The target is human probable carboxypeptidase X1 (CPXM1).

Target sequence: TGCPPLGLESLRVSDSRLEASSSQSFGLGPHRGRLNIQSGLEDGDLYDGAWCAEEQDADPWFQVDAGHPTRFSGVITQGRNSVWRYDWVTSYKVQFSNDSRTWWGSRNHSSGMDAVFPANSDPETPVLNLLPEPQVARFIRLLPQTWLQGGAPCLRAEILAC

Starting nanobody, numbered sequentially like the target: EVQLLESGGGEVQPGGSLRLSCAASGFTFSSYAISWYRQAPGKQREWVSTIYSGGKTNYAESVKGRFTISRDNAKNTLYLQMSSLRAEDTAVYYCARHGSTGSYAFDYWGQGTLVTVKP

Here is the predicted structure of the unmutated complex.
């Protein structure tokens, strides 16, 4: 019933395949947006515990390049594991692309509008969302819609694909 | 509106104790790392102690073993228990909320509370 992980957590998907609209710092870059990644403990290290977009980013997104056409079936998200500040995305949309230029969204069947997935409410608990219909594409984006009030869009993720 | 209000300062003899408080409002207190800093007259502000979002603590070497930082998330209050006070501990003590990117990214400070250790 479940598709296996694409490999963000396991590092099968390399850092070079992860991209984002913005990052607050290198230590909060897309290479840190991997499920179950843990923050470093030392002040000034470059190993915070999530991807975090800049607070002023009006259209944040986190992107995974699967490297080839892939049947995406689900998304798992976590909030930010950090010594400095907990943050988390509370809802997101999902988009797909074959060329990273033209994007289409995961749709809510009953409304015909883009599906909005409920995400996280704490820094650690993973939340699974199955796509309403699996999509074949090379690229997948998570687009935070809402997040902790007074915070920033931060997430760790894993992608399920068959 | 984010606010940090320090209290508990005063005059004390060498070897004495004081407990400082920092009342926080306007943000999700339990989600943030918060620090104590101090500034003696004519000197730069120096780091004293941090309590991190997960509850771990860290201390400047000059206060380790004498000062204890703690937080009460239900009361939105940060504390600094100071003991074995010395003349060099005389300073204005500030609480500061860390920003997202570490110890150098502070986004809010209190007004401070004065601690004087008499000679």
């Amino acid at each position: 019933t479940g598709c296996p992980p694409l490999g963000l957590e396991s590092l099968r998907v390399s850092d070079s395949r992860l991209e984002a609209s913005s990052s607050q710092s290198f230590g909060l870059g897309p290479h840190r947006g991997r499920l179950n990644i843990q923050s470093g403990l030392e002040d000034g290290d470059l190993y915070d515990g999530a991807w975090c977009a800049e607070e002023q980013d009006a259209d944040p997104w986190f992107q995974v390049d699967a490297g080839h056409p892939t049947r995406f079936s689900g998304v798992i998200t976590q909030g930010r594991n950090s010594v400095w500040r907990y943050d988390w995305v509370t809802s997101y949309k999902v988009q797909f692309s074959n060329d990273s230029r033209t994007w289409w969204g995961s749709r809510n069947h009953s409304s015909g509008m883009d599906a909005v997935f409920p995400a996280n409410s704490d820094p650690e608990t993973p939340v699974l969302n199955l796509l309403p219909e699996p999509q074949v594409a090379r690229f997948i984006r998570l687009l935070p819609q809402t997040w902790l009030q007074g915070g920033a869009p931060c997430l760790r993720a894993e992608i399920l694909a068959c | 509106e984010v606010q940090l209000l320090e209290s508990g300062g005063g005059e004390v003899q060498p070897g004495g104790s004081l407990r400082l408080s920092c009342a926080a409002s306007g943000f999700t207190f339990s989600s943030y790392a918060i620090s104590w800093y101090r500034q003696a007259p004519g000197k730069q502000r120096e780091w004293v102690s941090t309590i991190y979002s997960g509850g771990k603590t860290n201390y400047a070497e000059s206060v380790k073993g004498r000062f204890t930082i703690s937080r009460d998330n239900a009361k939105n209050t940060l504390y600094l228990q100071m003991s074995s006070l010395r003349a060099e501990d005389t300073a204005v003590y500030y609480c500061a909320r860390h920003g997202s990117t570490g110890s150098y990214a502070f986004d809010y400070w209190g007004q401070g509370t004065l601690v004087t250790v008499k000679p």

Every structure and binding outcome here is a prediction drawn from a modeled interface, not a measurement.

## Design 1

The starting nanobody is the first template, and its CDR3 takes tyrosine in place of His98, glutamate in place of Ser100 and valine in place of Gly102. The design ranks lower. Neither version docks convincingly, so contacts cannot explain the drop.

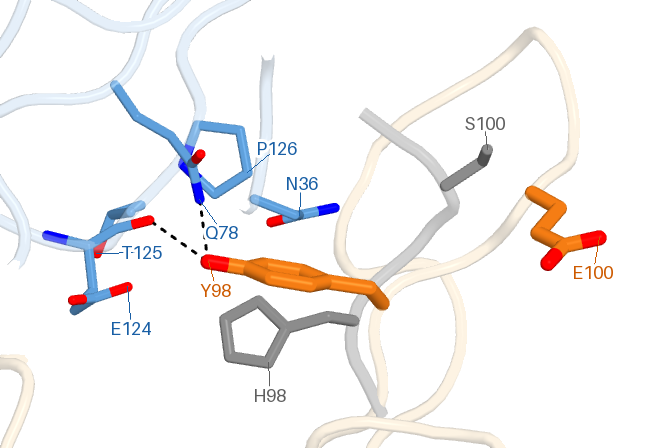
The swaps at 98 and 100, with the old binder overlaid on the new pose, show old side chains in gray, new ones in orange and target Asn36, Gln78 and Glu124 in blue. In every panel, a dashed line is a polar contact in that particular model; the text goes by what most predictions agree on, which may be fewer bonds.

## Design 2

With lysine in place of Thr101 and aspartate in place of Ser103, the nanobody is expected to be a weaker binder. These CDR3 charges leave its placement uncertain, and the template stays.

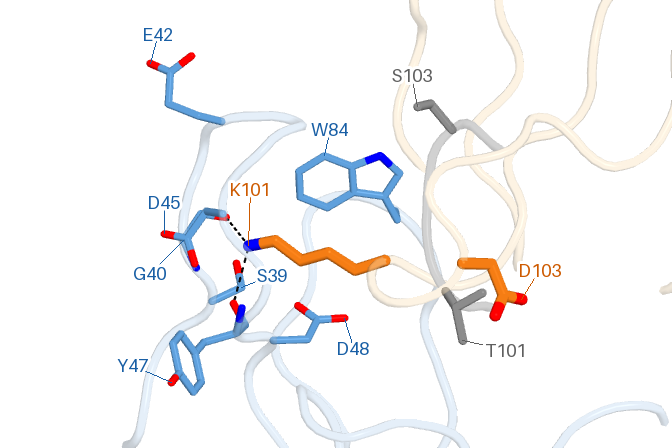
The swaps at 101 and 103, with target Glu42, Asp45, Tyr47, Asp48 and Trp84.

## Design 3

CDR3 receives lysine in place of Ser100, serine in place of Gly102 and glycine in place of Ser103. This ranks lower than the start and is dropped, again with no reliable interface to interpret.

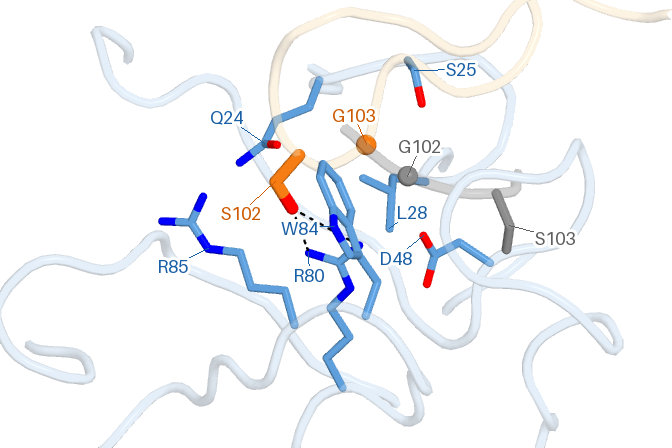
The swaps at 102 and 103, old binder overlaid, with target Gln24, Asp48, Arg80 and Trp84.

## Design 4

Arginine in place of Thr50 in CDR2, together with proline in place of Thr101 in CDR3, gives a design expected to be a far stronger binder.

A credible pose now appears. Arg50 forms a salt bridge with target Asp43 and lies against target Trp84, while Pro101 nestles among target Leu46, Tyr47, Asp48 and Trp84. Arginine offers reach and charge that threonine lacks, and proline may stiffen the loop, though their separate contributions are unknown. This becomes the template.

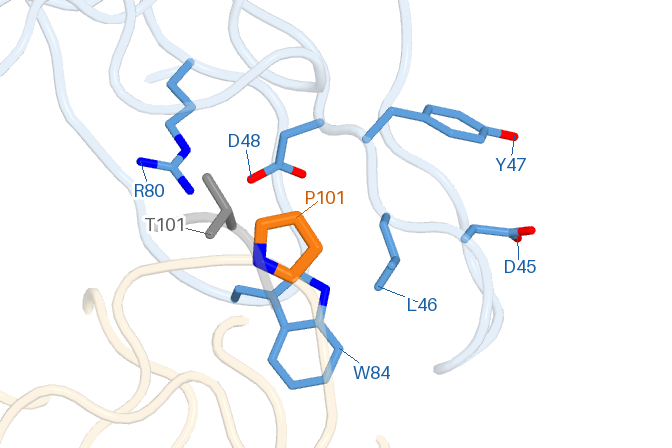
Proline in place of Thr101, old binder overlaid, with target Leu46, Tyr47, Asp48 and Trp84.

## Design 5

The swaps are histidine in place of Ser31 in CDR1 and arginine in place of Gly102 in CDR3, and the result ranks lower.

His31 keeps serine's backbone hydrogen bond and packing with target Tyr86 and adds target Leu148. Where Gly102 only grazes the surface, Arg102 rests on target Ser25, Phe26 and Leu46. Elsewhere, binder Ser53 gains a hydrogen bond to target Tyr86 but loses one to target Val83, and binder Phe106 meets target Glu55. Binder Tyr52 and Pro101 lose their packing on target Trp84 and Leu46, respectively. The losses may outweigh the gains, and neither swap is kept.

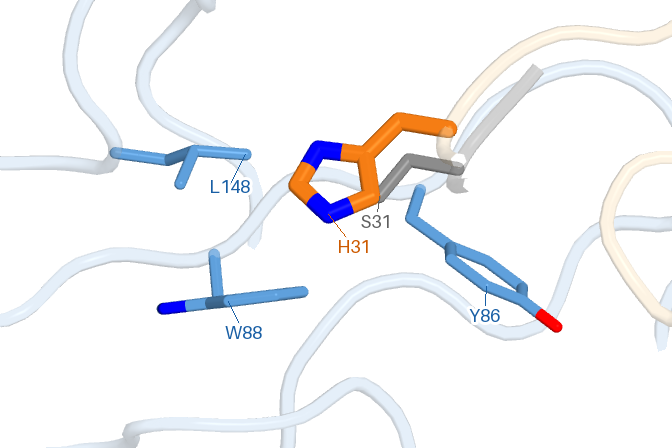
Histidine in place of Ser31, with target Tyr86, Trp88 and Leu148.

## Design 6

This design has threonine in place of Arg50, tyrosine in place of Ser100 and serine in place of Pro101. It is expected to be a much weaker binder.

The pose is no longer dependable. Ser100 has little contact to lose, so the likelier cause is the removal of Arg50 and Pro101, which supply the salt bridge to target Asp43 and packing around target Trp84. Design 4 remains the template.

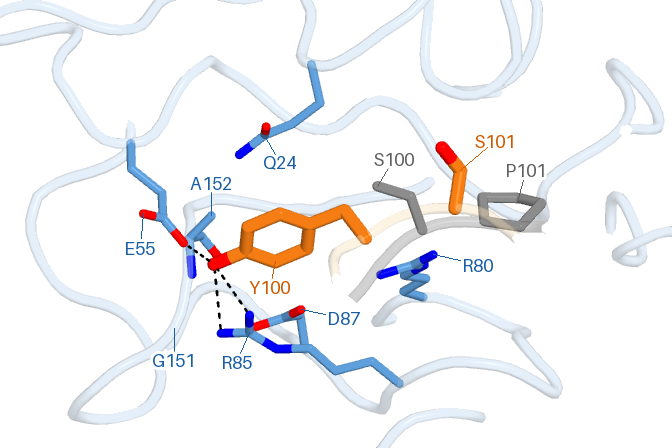
The swaps at 100 and 101, with target Gln24, Glu55, Arg80 and Arg85.

## Design 7

CDR2 takes aspartate in place of Arg50 and methionine in place of Tyr52, and the design ranks far lower.

In the template, both residues pair with target Asp43 and touch target Trp84. Aspartate would put a negative charge near that acid, and methionine lacks tyrosine's hydroxyl and ring. Either could explain why no clear pose survives, and both are discarded.

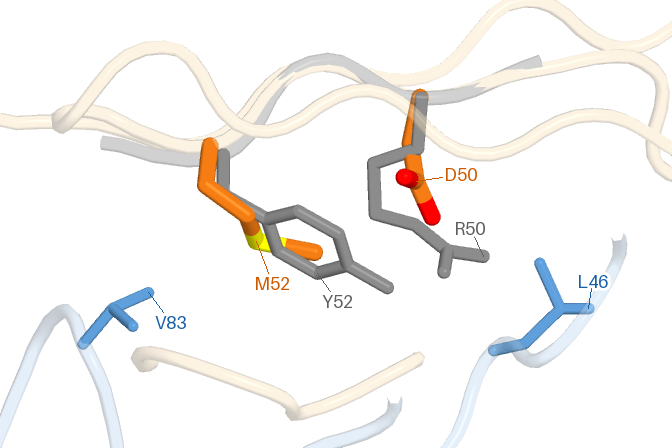
The swaps at 50 and 52, old binder overlaid, with target Leu46 and Val83.

## Design 8

With arginine in place of Gly102 and tyrosine in place of Phe106, both in CDR3, a much weaker binder is expected.

Gly102 only brushes target Asp43, Leu46 and Trp84, and Phe106 has no stable partner. These sparse contacts do not explain why docking becomes uncertain. The template is unchanged.

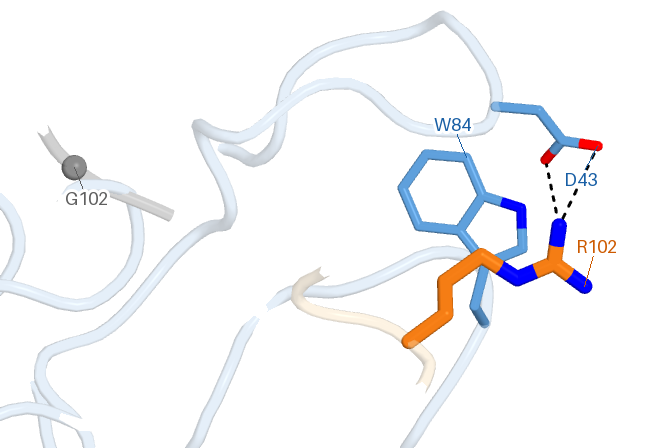
Arginine in place of Gly102, old binder overlaid, with target Asp43 and Trp84.

## Design 9

Each CDR gets one swap: histidine in place of Ser31, threonine in place of Ser53 and tyrosine in place of Ser100. The design ranks higher.

His31 preserves the contacts with target Tyr86 and extends to target Trp88 and Leu148. Thr53 retains serine's hydrogen bonds to the backbone of target Ser82 and Val83, and with its extra methyl group it packs along target Val83 through Tyr86. Tyr100 leans on target Gln24, which serine hardly reaches. Broader packing over intact hydrogen bonds plausibly explains the gain, although no swap is isolated. All three enter the template.

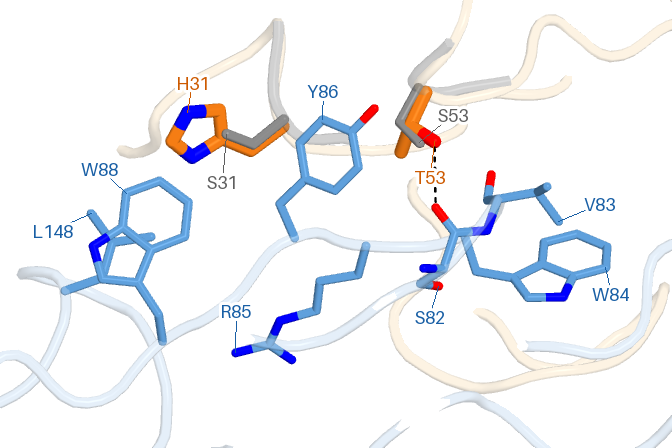
The swaps at 31 and 53, with target Ser82 through Tyr86, Trp88 and Leu148.

## Design 10

Five swaps come together: tryptophan in place of His31, methionine in place of Ala33, histidine in place of Gly54, lysine in place of Gly99 and phenylalanine in place of Ser103. The combination ranks far lower.

In the template, binder Ala33, Gly99 and Ser103 make backbone hydrogen bonds to target Trp84, Arg80 and Asp43, respectively, while binder His31 and Gly54 lie by target Tyr86. Every swap adds bulk, which may prevent such a close approach, but there is no trustworthy new pose to check. None is kept.

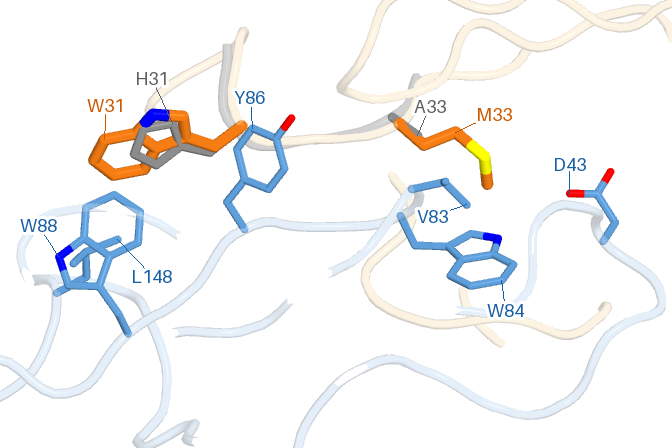
The swaps at 31 and 33, with target Trp84, Tyr86, Trp88 and Leu148.

## Design 11

CDR2 takes arginine in place of Lys56 and lysine in place of Asn58, while CDR3 takes aspartate in place of Gly99, arginine in place of Gly102 and aspartate in place of Ala105. The result is expected to be a stronger binder.

Arg56 hydrogen-bonds to the backbone of target Leu41, whereas Lys56 has no lasting contact. Lys58 turns a glancing touch on target Asp43 into a salt bridge. Asp99 trades glycine's backbone bond to target Arg80 for a salt bridge with target Arg85. Arg102 and Asp105 find no steady partners, and binder Tyr100 leaves target Gln24. Better charge matching is a reasonable explanation for the group's gain, and all five swaps carry forward.

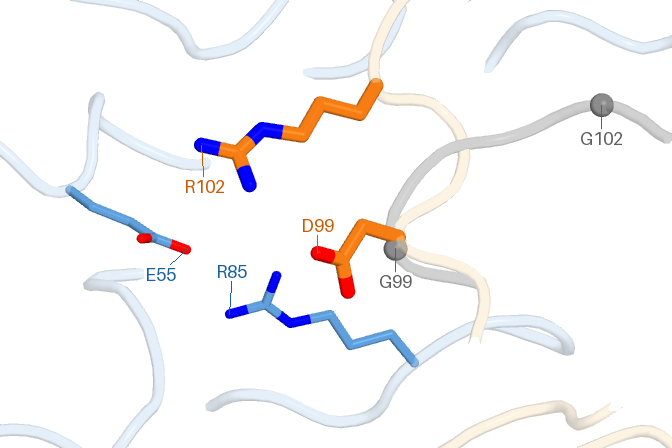
The swaps at 99 and 102, old binder overlaid, with target Glu55 and Arg85.

## Design 12

Lysine in place of Arg56, glycine in place of Ser103 and tryptophan in place of Tyr104 yield a design that ranks lower.

Lys56 loses the bond to target Leu41, Gly103 just skims target Asp43, and position 104 stays unengaged. Binder Asp99 and Tyr100 gain hydrogen bonds to target Arg80 and Gly27, respectively. The drop may reflect the missing arginine, though the other swaps could contribute. Design 11 stays as the template.

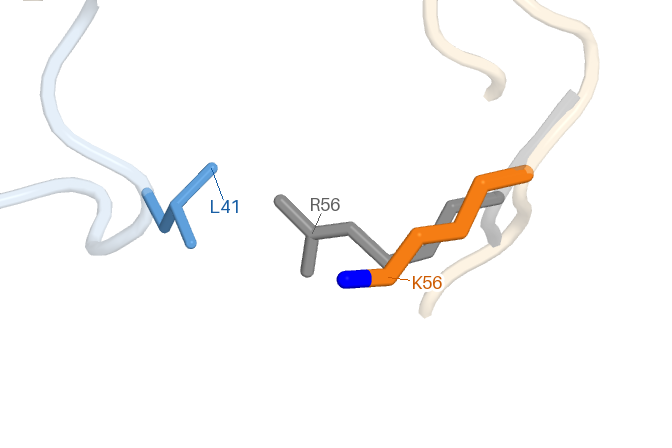
Lysine in place of Arg56, with target Leu41.

## Design 13

With serine in place of Gly54 in CDR2 and glycine in place of Ser103 in CDR3, the ranking is about the same.

Position 54 grazes target Tyr86 either way, and position 103 picks up only a faint touch on target Trp84. Binder Tyr100 gains contacts with target Tyr47 and Arg80, and binder Pro101 with target Ser25, to no evident benefit. The template is retained.

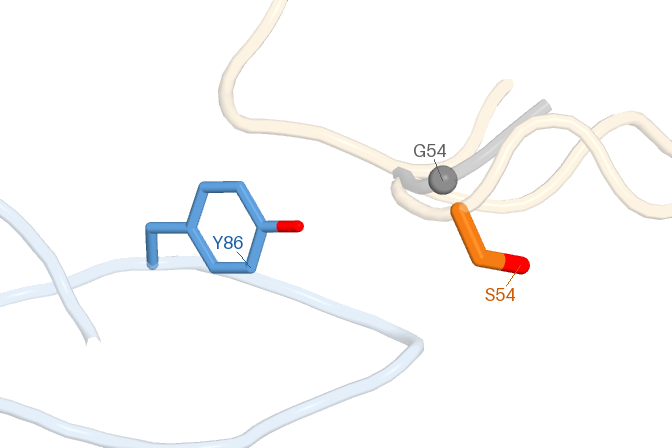
Serine in place of Gly54, with target Tyr86.

## Design 14

Phenylalanine in place of His31 in CDR1 is expected to leave binding about level.

Both rings sit against target Tyr86, Trp88 and Leu148 with the same backbone hydrogen bond, suggesting that histidine's polarity is dispensable here. A new salt bridge from binder Lys58 to target Glu42 brings no clear advantage, and His31 stays.

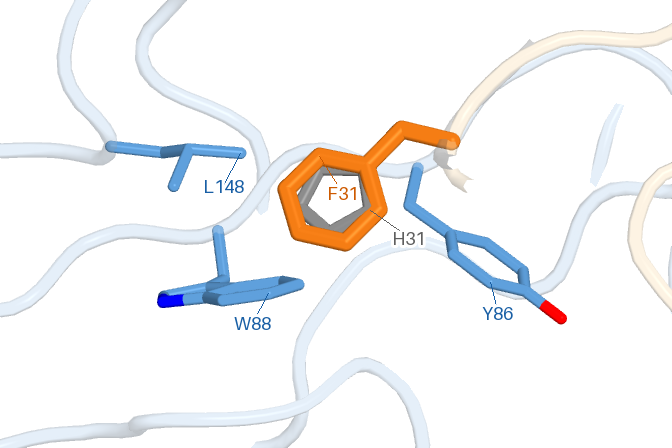
Phenylalanine in place of His31, with target Tyr86, Trp88 and Leu148.

## What the predictions favor

Design 11 is the best overall and ranks far higher than the start, with a moderately confident predicted interface. It carries His31, Arg50, Thr53, Arg56, Lys58, Asp99, Tyr100, Pro101, Arg102 and Asp105.

Final sequence: EVQLLESGGGEVQPGGSLRLSCAASGFTFSHYAISWYRQAPGKQREWVSRIYTGGRTKYAESVKGRFTISRDNAKNTLYLQMSSLRAEDTAVYYCARHDYPRSYDFDYWGQGTLVTVKP

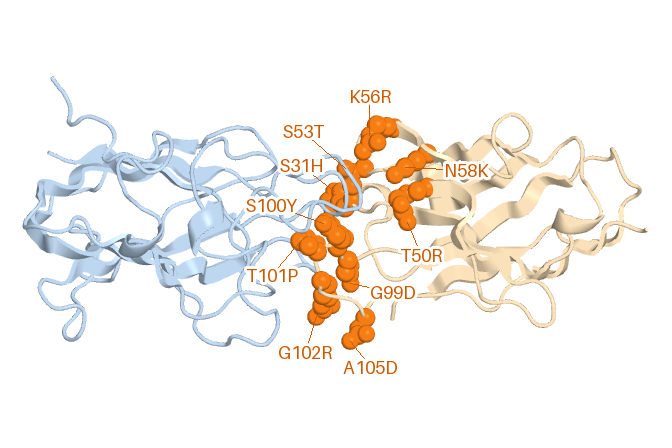
The final complex, with the target in pale blue, the binder in pale orange and side chains changed from the start as orange spheres.

The predictions favor a binder that grips the target loop from Ser82 to Tyr86. Binder His31, Ala33 and Thr53 hydrogen-bond to its backbone, while binder Ala33, Arg50, Tyr52, Thr53, His98 and Tyr100 surround target Trp84. A histidine or phenylalanine ring suits binder position 31, and a small hydroxyl-bearing side chain suits 53. Binder Pro101 arrives with Arg50 in the largest gain, though its packing shifts to target Leu28 in the final model.

They also favor matched charges and hydrogen bonds. Binder Arg50, Lys58 and Tyr52 converge on target Asp43, binder Arg56 reaches the backbone of target Leu41, and binder Asp99 pairs with target Arg85.

They disfavor removing Arg50 along with Tyr52 or Pro101, and adding bulk at several close-fitting positions at once. Arginine at binder position 102 appears in both higher- and lower-ranked designs, so it supports no simple rule, and extra contacts alone do not reliably improve predicted binding.